Engineer: The target is a DUF1643 domain-containing protein from Blastococcus: MEAFTQLAGRHGLEDRAGTSPDGLPERYLYSPDMAHRYAFGRWWADPDLSTTDIWVLLNPATGDTEKRRRPTLDRCIARSRNAGRSGLLVVNLFAYRHTDPRTLRRAAEPVGPANDDSLRTFTAAAPRTIVAWGNGGSLHGRSREVAPLLDSPLCLGTTGRGEPLHPLYVPGDAVLVPWAPR

The starting nanobody is: QVQLQESGGGLVQAGESLRLSCAASGGLDDIDVMGWFRQAPGKEREFVASIELEDSETYAMDFVKGRFTISRDNSKNTLYLQMNSLKPEDTAVYYCAAGDIFFDSDFEEGYDYWGQGTQVTVSS

Computed backbone of the complex, before any changes:
Amino acid sequence: MEAFTQLAGRHGLEDRAGTSPDGLPERYLYSPDMAHRYAFGRWWADPDLSTTDIWVLLNPATGDTEKRRRPTLDRCIARSRNAGRSGLLVVNLFAYRHTDPRTLRRAAEPVGPANDDSLRTFTAAAPRTIVAWGNGGSLHGRSREVAPLLDSPLCLGTTGRGEPLHPLYVPGDAVLVPWAPR
Amino acid sequence: QVQLQESGGGLVQAGESLRLSCAASGGLDDIDVMGWFRQAPGKEREFVASIELEDSETYAMDFVKGRFTISRDNSKNTLYLQMNSLKPEDTAVYYCAAGDIFFDSDFEEGYDYWGQGTQVTVSS
């Protein structure tokens, strides 16, 4: 959990606590203007990065109320719970958040200045990193930029282009395998 | 601006097949993915299948795997959904959609353009 405080200090980020609709502790790492979300964590036991799965997805969901059903997040949570983890932490290839996620292609700073350090720091602090950003990860060559920042990433399989499959495209019992860029 | 028109819906009996078509018009230059969604009465709209325009890679939900096949014609302006072994639970309005490849959001948020829908009714 020190990683949140360290990143917030290094980059001047907002380190916020929250609660899921069903009462689970959450923690967020935002830029001061809220234009970027560098991390989102939810725990169903005591928050501890040593028992937390890191999920690397494409971009933050925004305009969401944490009250809405989130099929992608629900699928990730189910996999991490079934694997005996205490929580998950979502980090992204692009930290840019907007009420309309389709603006990502036109964003002036789609990655965000703290995102590479956040990816490196969180994946080093946790035992398992799962990549699942889909073919969208090729935008701006980002998946290849991120690959060397990650510690031994796992995936749910790969697309025909070698990008890691999105969680909604695979069965809930799919086996995690090592991932590397092509 | 992309415009989508579904056709091919109708009333069929369980076990029969139906093919939906979606004619796309307008500029597709900024479109990376096309797909089918469906909405049964009183339920939320749900993703069925998609195809990526660049390499024709397809995805389909488990509840339709082996029964439904998504495809495009050679011109790549028409999207199809071949629906085999139809069941009463497949009864829904089927929507064609087109958009970007942002899969980190829930499926619907990656689709900018939507058709009006075509009704499929499967009687037992």
């Amino acid at each position: 959990m020190e990683a949140f405080t360290q990143l917030a200090g290094r980059h001047g980020l907002e380190d916020r606590a929250g609660t899921s609709p069903d009462g689970l502790p959450e923690r967020y790492l935002y830029s001061p203007d809220m234009a970027h979300r560098y991390a989102f964590g939810r725990w169903w036991a005591d928050p501890d990065l040593s028992t937390t799965d890191i999920w690397v997805l494409l971009n933050p969901a925004t305009g969401d109320t944490e009250k809405r059903r989130r099929p992608t997040l629900d699928r990730c949570i189910a996999r991490s719970r079934n694997a005996g983890r205490s929580g998950l932490l979502v980090v992204n290839l692009f930290a840019y958040r907007h009420t309309d996620p389709r603006t990502l292609r036109r964003a002036a700073e789609p990655v965000g200045p703290a995102n590479d350090d956040s990816l490196r720091t969180f994946t080093a602090a946790a035992p398992r990193t799962i990549v699942a950003w889909g073919n969208g990860g090729s935008l701006h060559g980002r998946s290849r930029e991120v690959a060397p920042l990650l510690d031994s990433p796992l995936c749910l399989g790969t697309t025909g282009r070698g990008e890691p499959l999105h969680p909604l495209y695979v069965p809930g019992d799919a086996v995690l395998v090592p991932w590397a860029p092509r | 601006q992309v415009q989508l028109q579904e056709s091919g819906g109708g009333l069929v009996q369980a076990g029969e097949s139906l093919r939906l078509s979606c004619a796309a018009s307008g500029g597709l230059d900024d479109i990376d993915v096309m797909g089918w969604f469906r909405q049964a009465p009183g339920k939320e709209r749900e993703f069925v299948a998609s195809i990526e325009l660049e390499d024709s890679e397809t995805y389909a939900m488990d509840f339709v795997k082996g029964r439904f096949t998504i495809s495009r014609d050679n011109s790549k302006n028409t999207l199809y959904l071949q629906m085999n072994s139809l069941k009463p639970e497949d009864t829904a309005v089927y929507y064609c959609a087109a958009g970007d490849i942002f899969f980190d959001s829930d499926f619907e948020e990656g689709y900018d353009y939507w058709g009006q829908g075509t009704q499929v009714t499967v009687s037992s």

Analyst: Every structure and effect on binding here is a computed estimate, not a measurement.

Engineer: Take F103L+D106E in the binder's CDR3, numbering each chain sequentially. F103 grazes target L58. D106 lies against target R70 and P71, salt-bridging R70 and hydrogen-bonding T72. Is this mutant favourable or unfavourable for binding?

Analyst: Unfavourable, by prediction, so the starting design stays. No reliable pose emerges, leaving the new contacts unknown. Glutamate keeps the charge but may be too long for aspartate's polar contacts, though the leucine could equally be responsible.

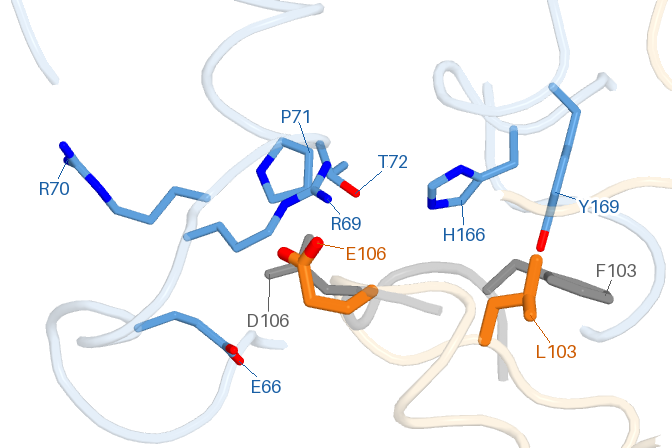
The F103L+D106E site near target R70, P71 and T72, with old side chains gray, new ones orange and target residues blue. Dashes in these pictures mark polar contacts in a single prediction; a bond that most other predictions lack is treated as absent in the text.

Engineer: In CDR3, D100 forms a salt bridge with target R105, and D104 rests on target L58 and hydrogen-bonds its backbone. Is D100S+D104G worse at binding than the starting design?

Analyst: No, it is predicted to be better, and becomes the best design so far. S100 sits against target R102, while G104 brushes the target around P60 and A61. Binder F102 gains target L139 and binder F107 gains target H166, although binder D106 loses its hydrogen bonds to T72. Smaller, uncharged residues may let the loop seat its aromatic rings better, but this mutant cannot divide the credit.

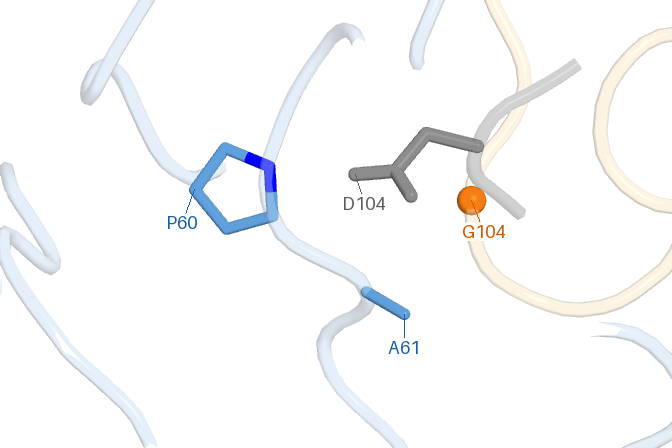
D104G near target P60 and A61, with the old binder laid onto the new pose.

Engineer: Binder V33, in CDR1, has no consistent contact with the target. How does V33I change affinity?

Analyst: It probably leaves the predicted affinity unchanged, and valine stays. Isoleucine just reaches target Y169, presumably burying too little surface to matter.

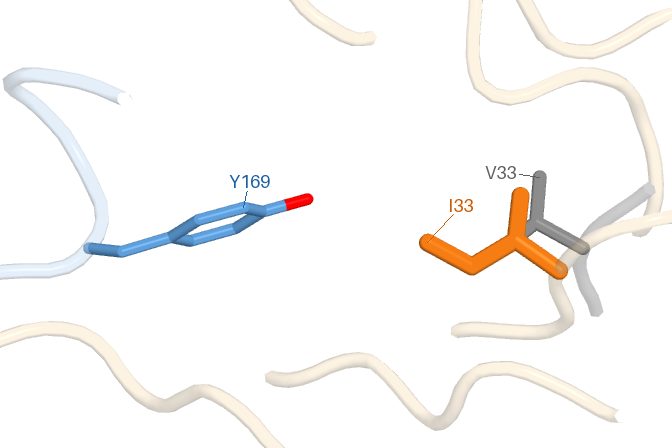
V33I beside target Y169.

Engineer: Binder D112, in CDR3, lies against target R102 and forms a salt bridge with it, but is also near the target's own D100. Where does D112A stand relative to the best design so far?

Analyst: Ahead in predicted binding, so it is carried forward. Alanine touches R102 only lightly, and binder E52 settles against target N135. Relieving the repulsion between the aspartates likely outweighs losing the salt bridge.

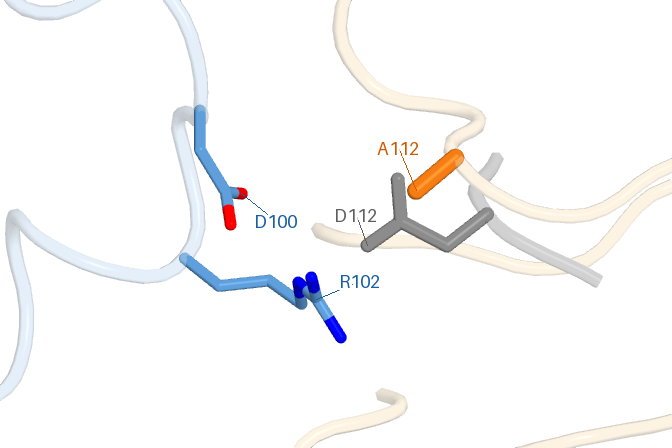
D112A with target D100 and R102.

Engineer: Binder E109, in CDR3, now hydrogen-bonds target T62. Will E109D let the binder engage the target more strongly?

Analyst: No, about as strongly in the model, so glutamate stays. Aspartate pairs with target R70 instead, while binder I101 loses target N135 and binder F103 loses target H166. The gain and losses may cancel.

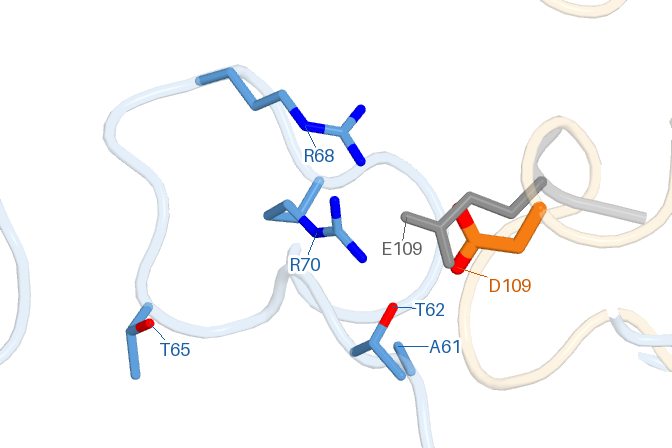
E109D among target T62, R68 and R70.

Engineer: Binder D106 currently salt-bridges target R68 and rests on target R70. Assume D106M is introduced. Is binding predicted to drop?

Analyst: Yes, sharply, and the change is discarded. The mutant has no dependable pose from which to read contacts. Methionine cannot pair with those arginines. Since the mutant with glutamate here also suffers, short reach may matter as well as charge.

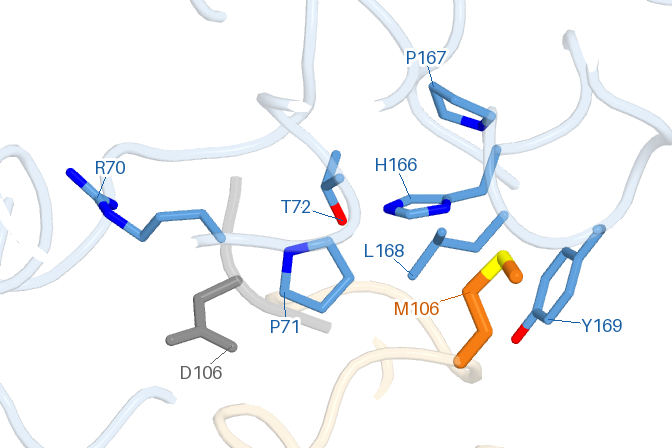
D106M near target R70, P71 and T72, with the mutant laid onto the earlier design's pose.

Engineer: In CDR3, S105 hydrogen-bonds target R70 and, through its backbone, target T72. Binder F107 lies against target H166, L168 and Y169. Is S105G+F107Y favourable or unfavourable?

Analyst: Neither; the prediction looks neutral, and neither change is kept. Glycine retains the backbone bond to T72, which needs no side chain, but loses the bond to R70. Tyrosine keeps L168 and Y169 but leaves H166. Elsewhere, the backbone of binder F102 gains a hydrogen bond to target N59, and binder E52 loses its salt bridge to target R161. Both changes may be tolerated, or one may offset the other.

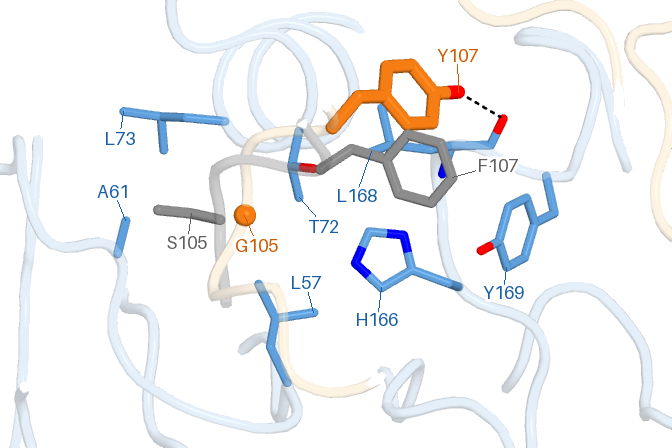
S105G+F107Y with target T72, H166, L168 and Y169.

Engineer: Binder D32, in CDR1, forms a salt bridge with target R105. Is D32E worse at binding than the best design so far?

Analyst: No, it is predicted to be equivalent, so aspartate stays. Glutamate makes the same bridge, probably because a flexible arginine can meet either length. Binder E44 and E52 lose their bridges to target R69 and R161, without evident net cost.

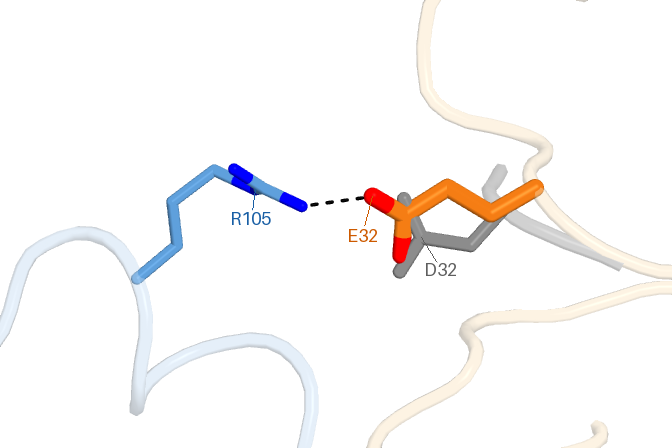
D32E beside target R105.

Engineer: Binder I101, in CDR3, nestles against target N135 and G136. How does I101P change affinity?

Analyst: It probably lowers it, the model suggests, so isoleucine stays. Proline only skims target L58, R105 and G136, and binder E52 and E57 each lose an interaction with N135. The ring likely covers this patch less well, and its constrained backbone may distort the loop.

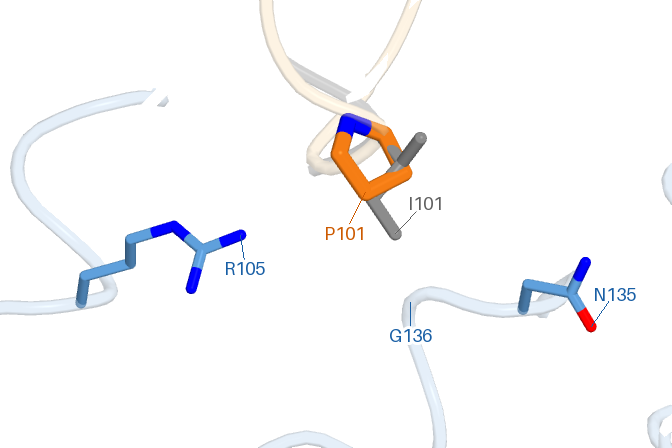
I101P with target R105, N135 and G136.

Engineer: Back to binder F107, against target H166, L168 and Y169. Where does F107G stand relative to the best design so far?

Analyst: Far behind in predicted binding, and it is dropped. The pose shifts, leaving glycine in faint contact with target R70, P71 and T72. Binder E44 loses its bridge to target R69, and binder E57 loses target N135 and T159. Removing the side chain probably empties a hydrophobic site that helps position the whole binder, and may loosen the loop.

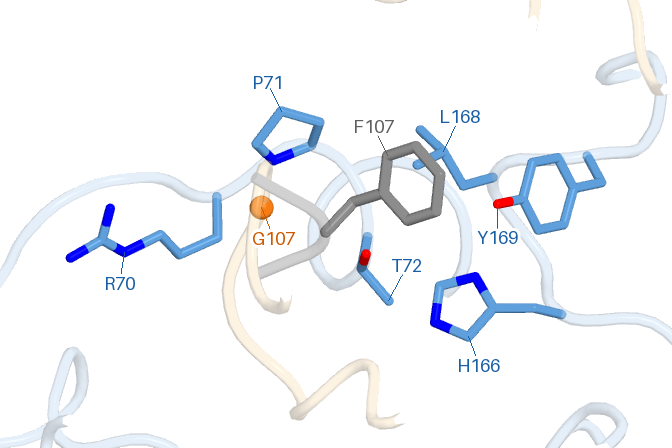
F107G with target R70, P71, T72, H166, L168 and Y169.

Engineer: Binder F102, in CDR3, is surrounded by target L58, P101, L104, R105, G136 and L139. Will F102T let the binder engage the target more strongly?

Analyst: No, less strongly by prediction, so phenylalanine stays. Threonine keeps only L104, and binder F103 loses target H166. A small, partly polar side chain seems unable to fill this leucine-lined pocket.

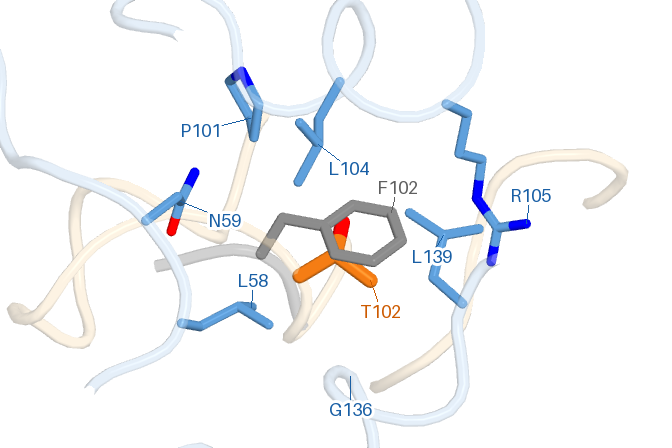
F102T among target L58, L104, R105 and L139.

Engineer: In CDR2, E52 lies against target N135, hydrogen-bonds it and salt-bridges target R161. Binder Y59 rests on target L165 and Y169. Assume E52Q+Y59W is introduced. Is binding predicted to drop?

Analyst: Yes, by a wide margin, so neither change is kept. Glutamine loses the bridge and only grazes N135. Tryptophan still meets L165 and Y169, but the pose shifts and binder E57 leaves target T159. The lost charge, the bulkier ring or both could be responsible.

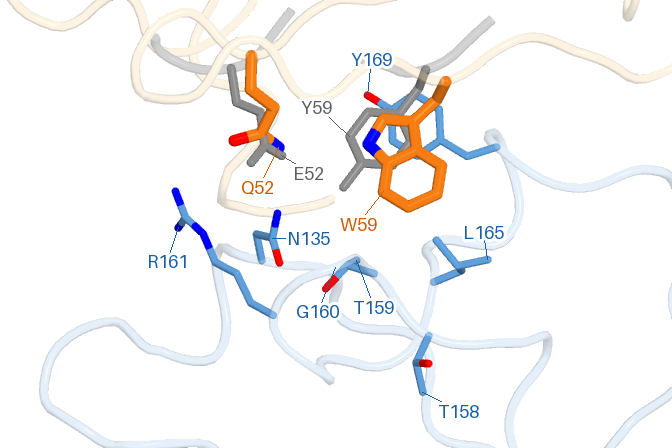
E52Q+Y59W with target N135, R161, L165 and Y169.

Engineer: Binder S100 now lightly touches target P101 and R102. Is S100D, restoring the starting residue, favourable or unfavourable?

Analyst: It is predicted to be unfavourable, and serine stays. Aspartate lies against R102 and regains the bridge to target R105. However, binder D30 loses its bridge to target R106, binder E57 loses target T159, and binder I101 loses target N135. The restored pairing may pull the binder away from a better overall fit. This suggests serine contributes to the earlier gain from D100S+D104G, while glycine's share remains unknown.

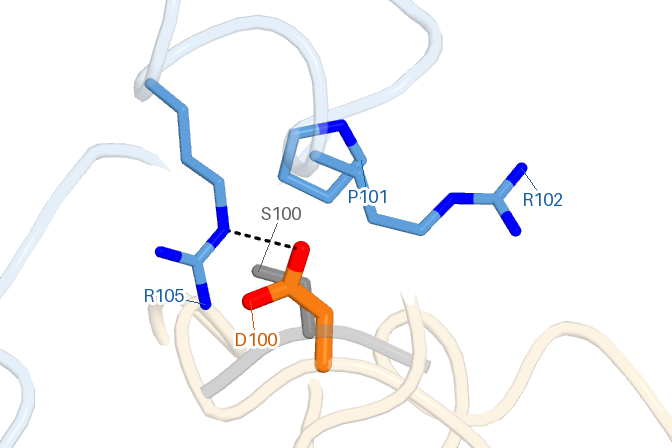
S100D with target P101, R102 and R105.

Engineer: Consider binder F107 again, on target H166, L168 and Y169. Is F107V worse at binding than the best design so far?

Analyst: No, it is predicted to be better, and is carried forward. Valine keeps H166 and L168 while giving up Y169, and binder M61, in the framework, now meets L168. The bridges from binder E44 to target R69 and from binder E52 to target R161 are lost, so the contacts only partly explain the gain. Considering glycine and tyrosine too, the site seems to need a hydrophobic side chain and to tolerate a ring, but to fit a compact one better.

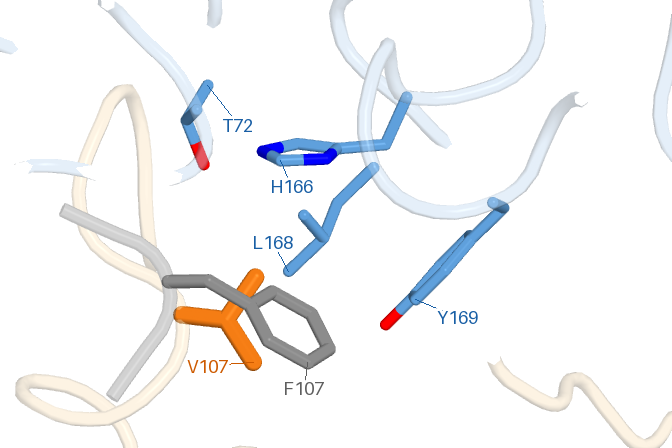
F107V with target H166, L168 and Y169.

Engineer: Binder Y59, in CDR2, still rests on target L165 and Y169. How does Y59F change affinity?

Analyst: It probably leaves the computed affinity unchanged, so tyrosine stays. Phenylalanine keeps those contacts and adds target T159, while binder E52 recovers its bridge to target R161. The hydroxyl appears dispensable, with the ring doing the packing.

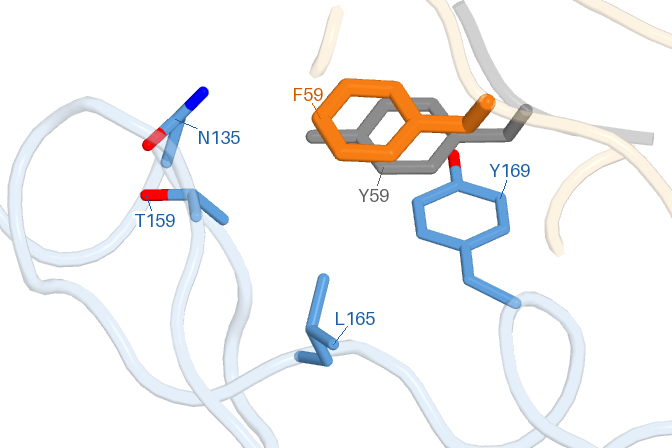
Y59F with target T159, L165 and Y169.

Engineer: Which design comes out best overall?

Analyst: The one carrying D100S+D104G+F107V+D112A, all in CDR3. It has a confidently modelled interface and is predicted to bind far better than the starting design. Its sequence is: QVQLQESGGGLVQAGESLRLSCAASGGLDDIDVMGWFRQAPGKEREFVASIELEDSETYAMDFVKGRFTISRDNSKNTLYLQMNSLKPEDTAVYYCAAGSIFFGSDVEEGYAYWGQGTQVTVSS

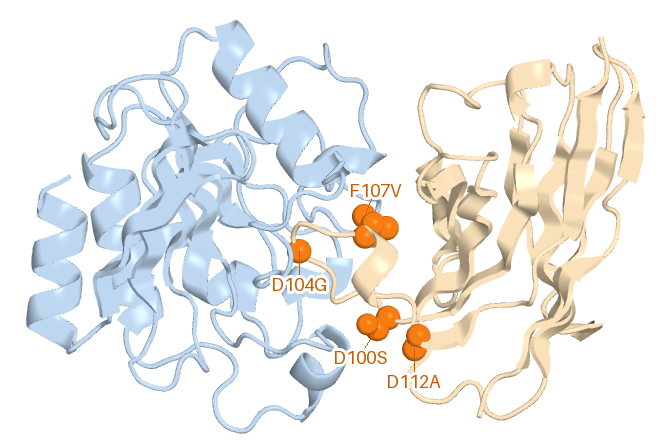
The whole final complex, target pale blue and binder pale orange, with side chains that differ from the start as orange spheres.

Engineer: What does this target want from a binder?

Analyst: The predictions favour well-fitted hydrophobic contacts supported by selected acids. Binder F102 supplies a large ring for the pocket of target L58, L104 and L139, and binder I101 covers target N135 and G136. A compact hydrophobic residue at binder 107 suits target H166 and L168. Tyrosine or phenylalanine at binder 59 meets target L165 and Y169, with framework F47 and M61 extending that patch.

In the final model, binder D30 and D32 pair with target R106 and R105, binder E54 and D55 with target R161, and binder D62 with target R75, though among these only position 32 is varied. The predictions also favour keeping aspartate at binder 106, even though it shows no steady contact in that model. Small, uncharged residues are preferred at binder 100 and 112, with glycine at 104 accompanying them.

They argue against proline at binder 101, a small polar residue at 102, methionine at 106, glycine at 107, and the combinations F103L+D106E and E52Q+Y59W. Nor do they reward every possible salt bridge: an acid facing a target arginine can be a net loss when it also approaches a target acid or displaces other contacts.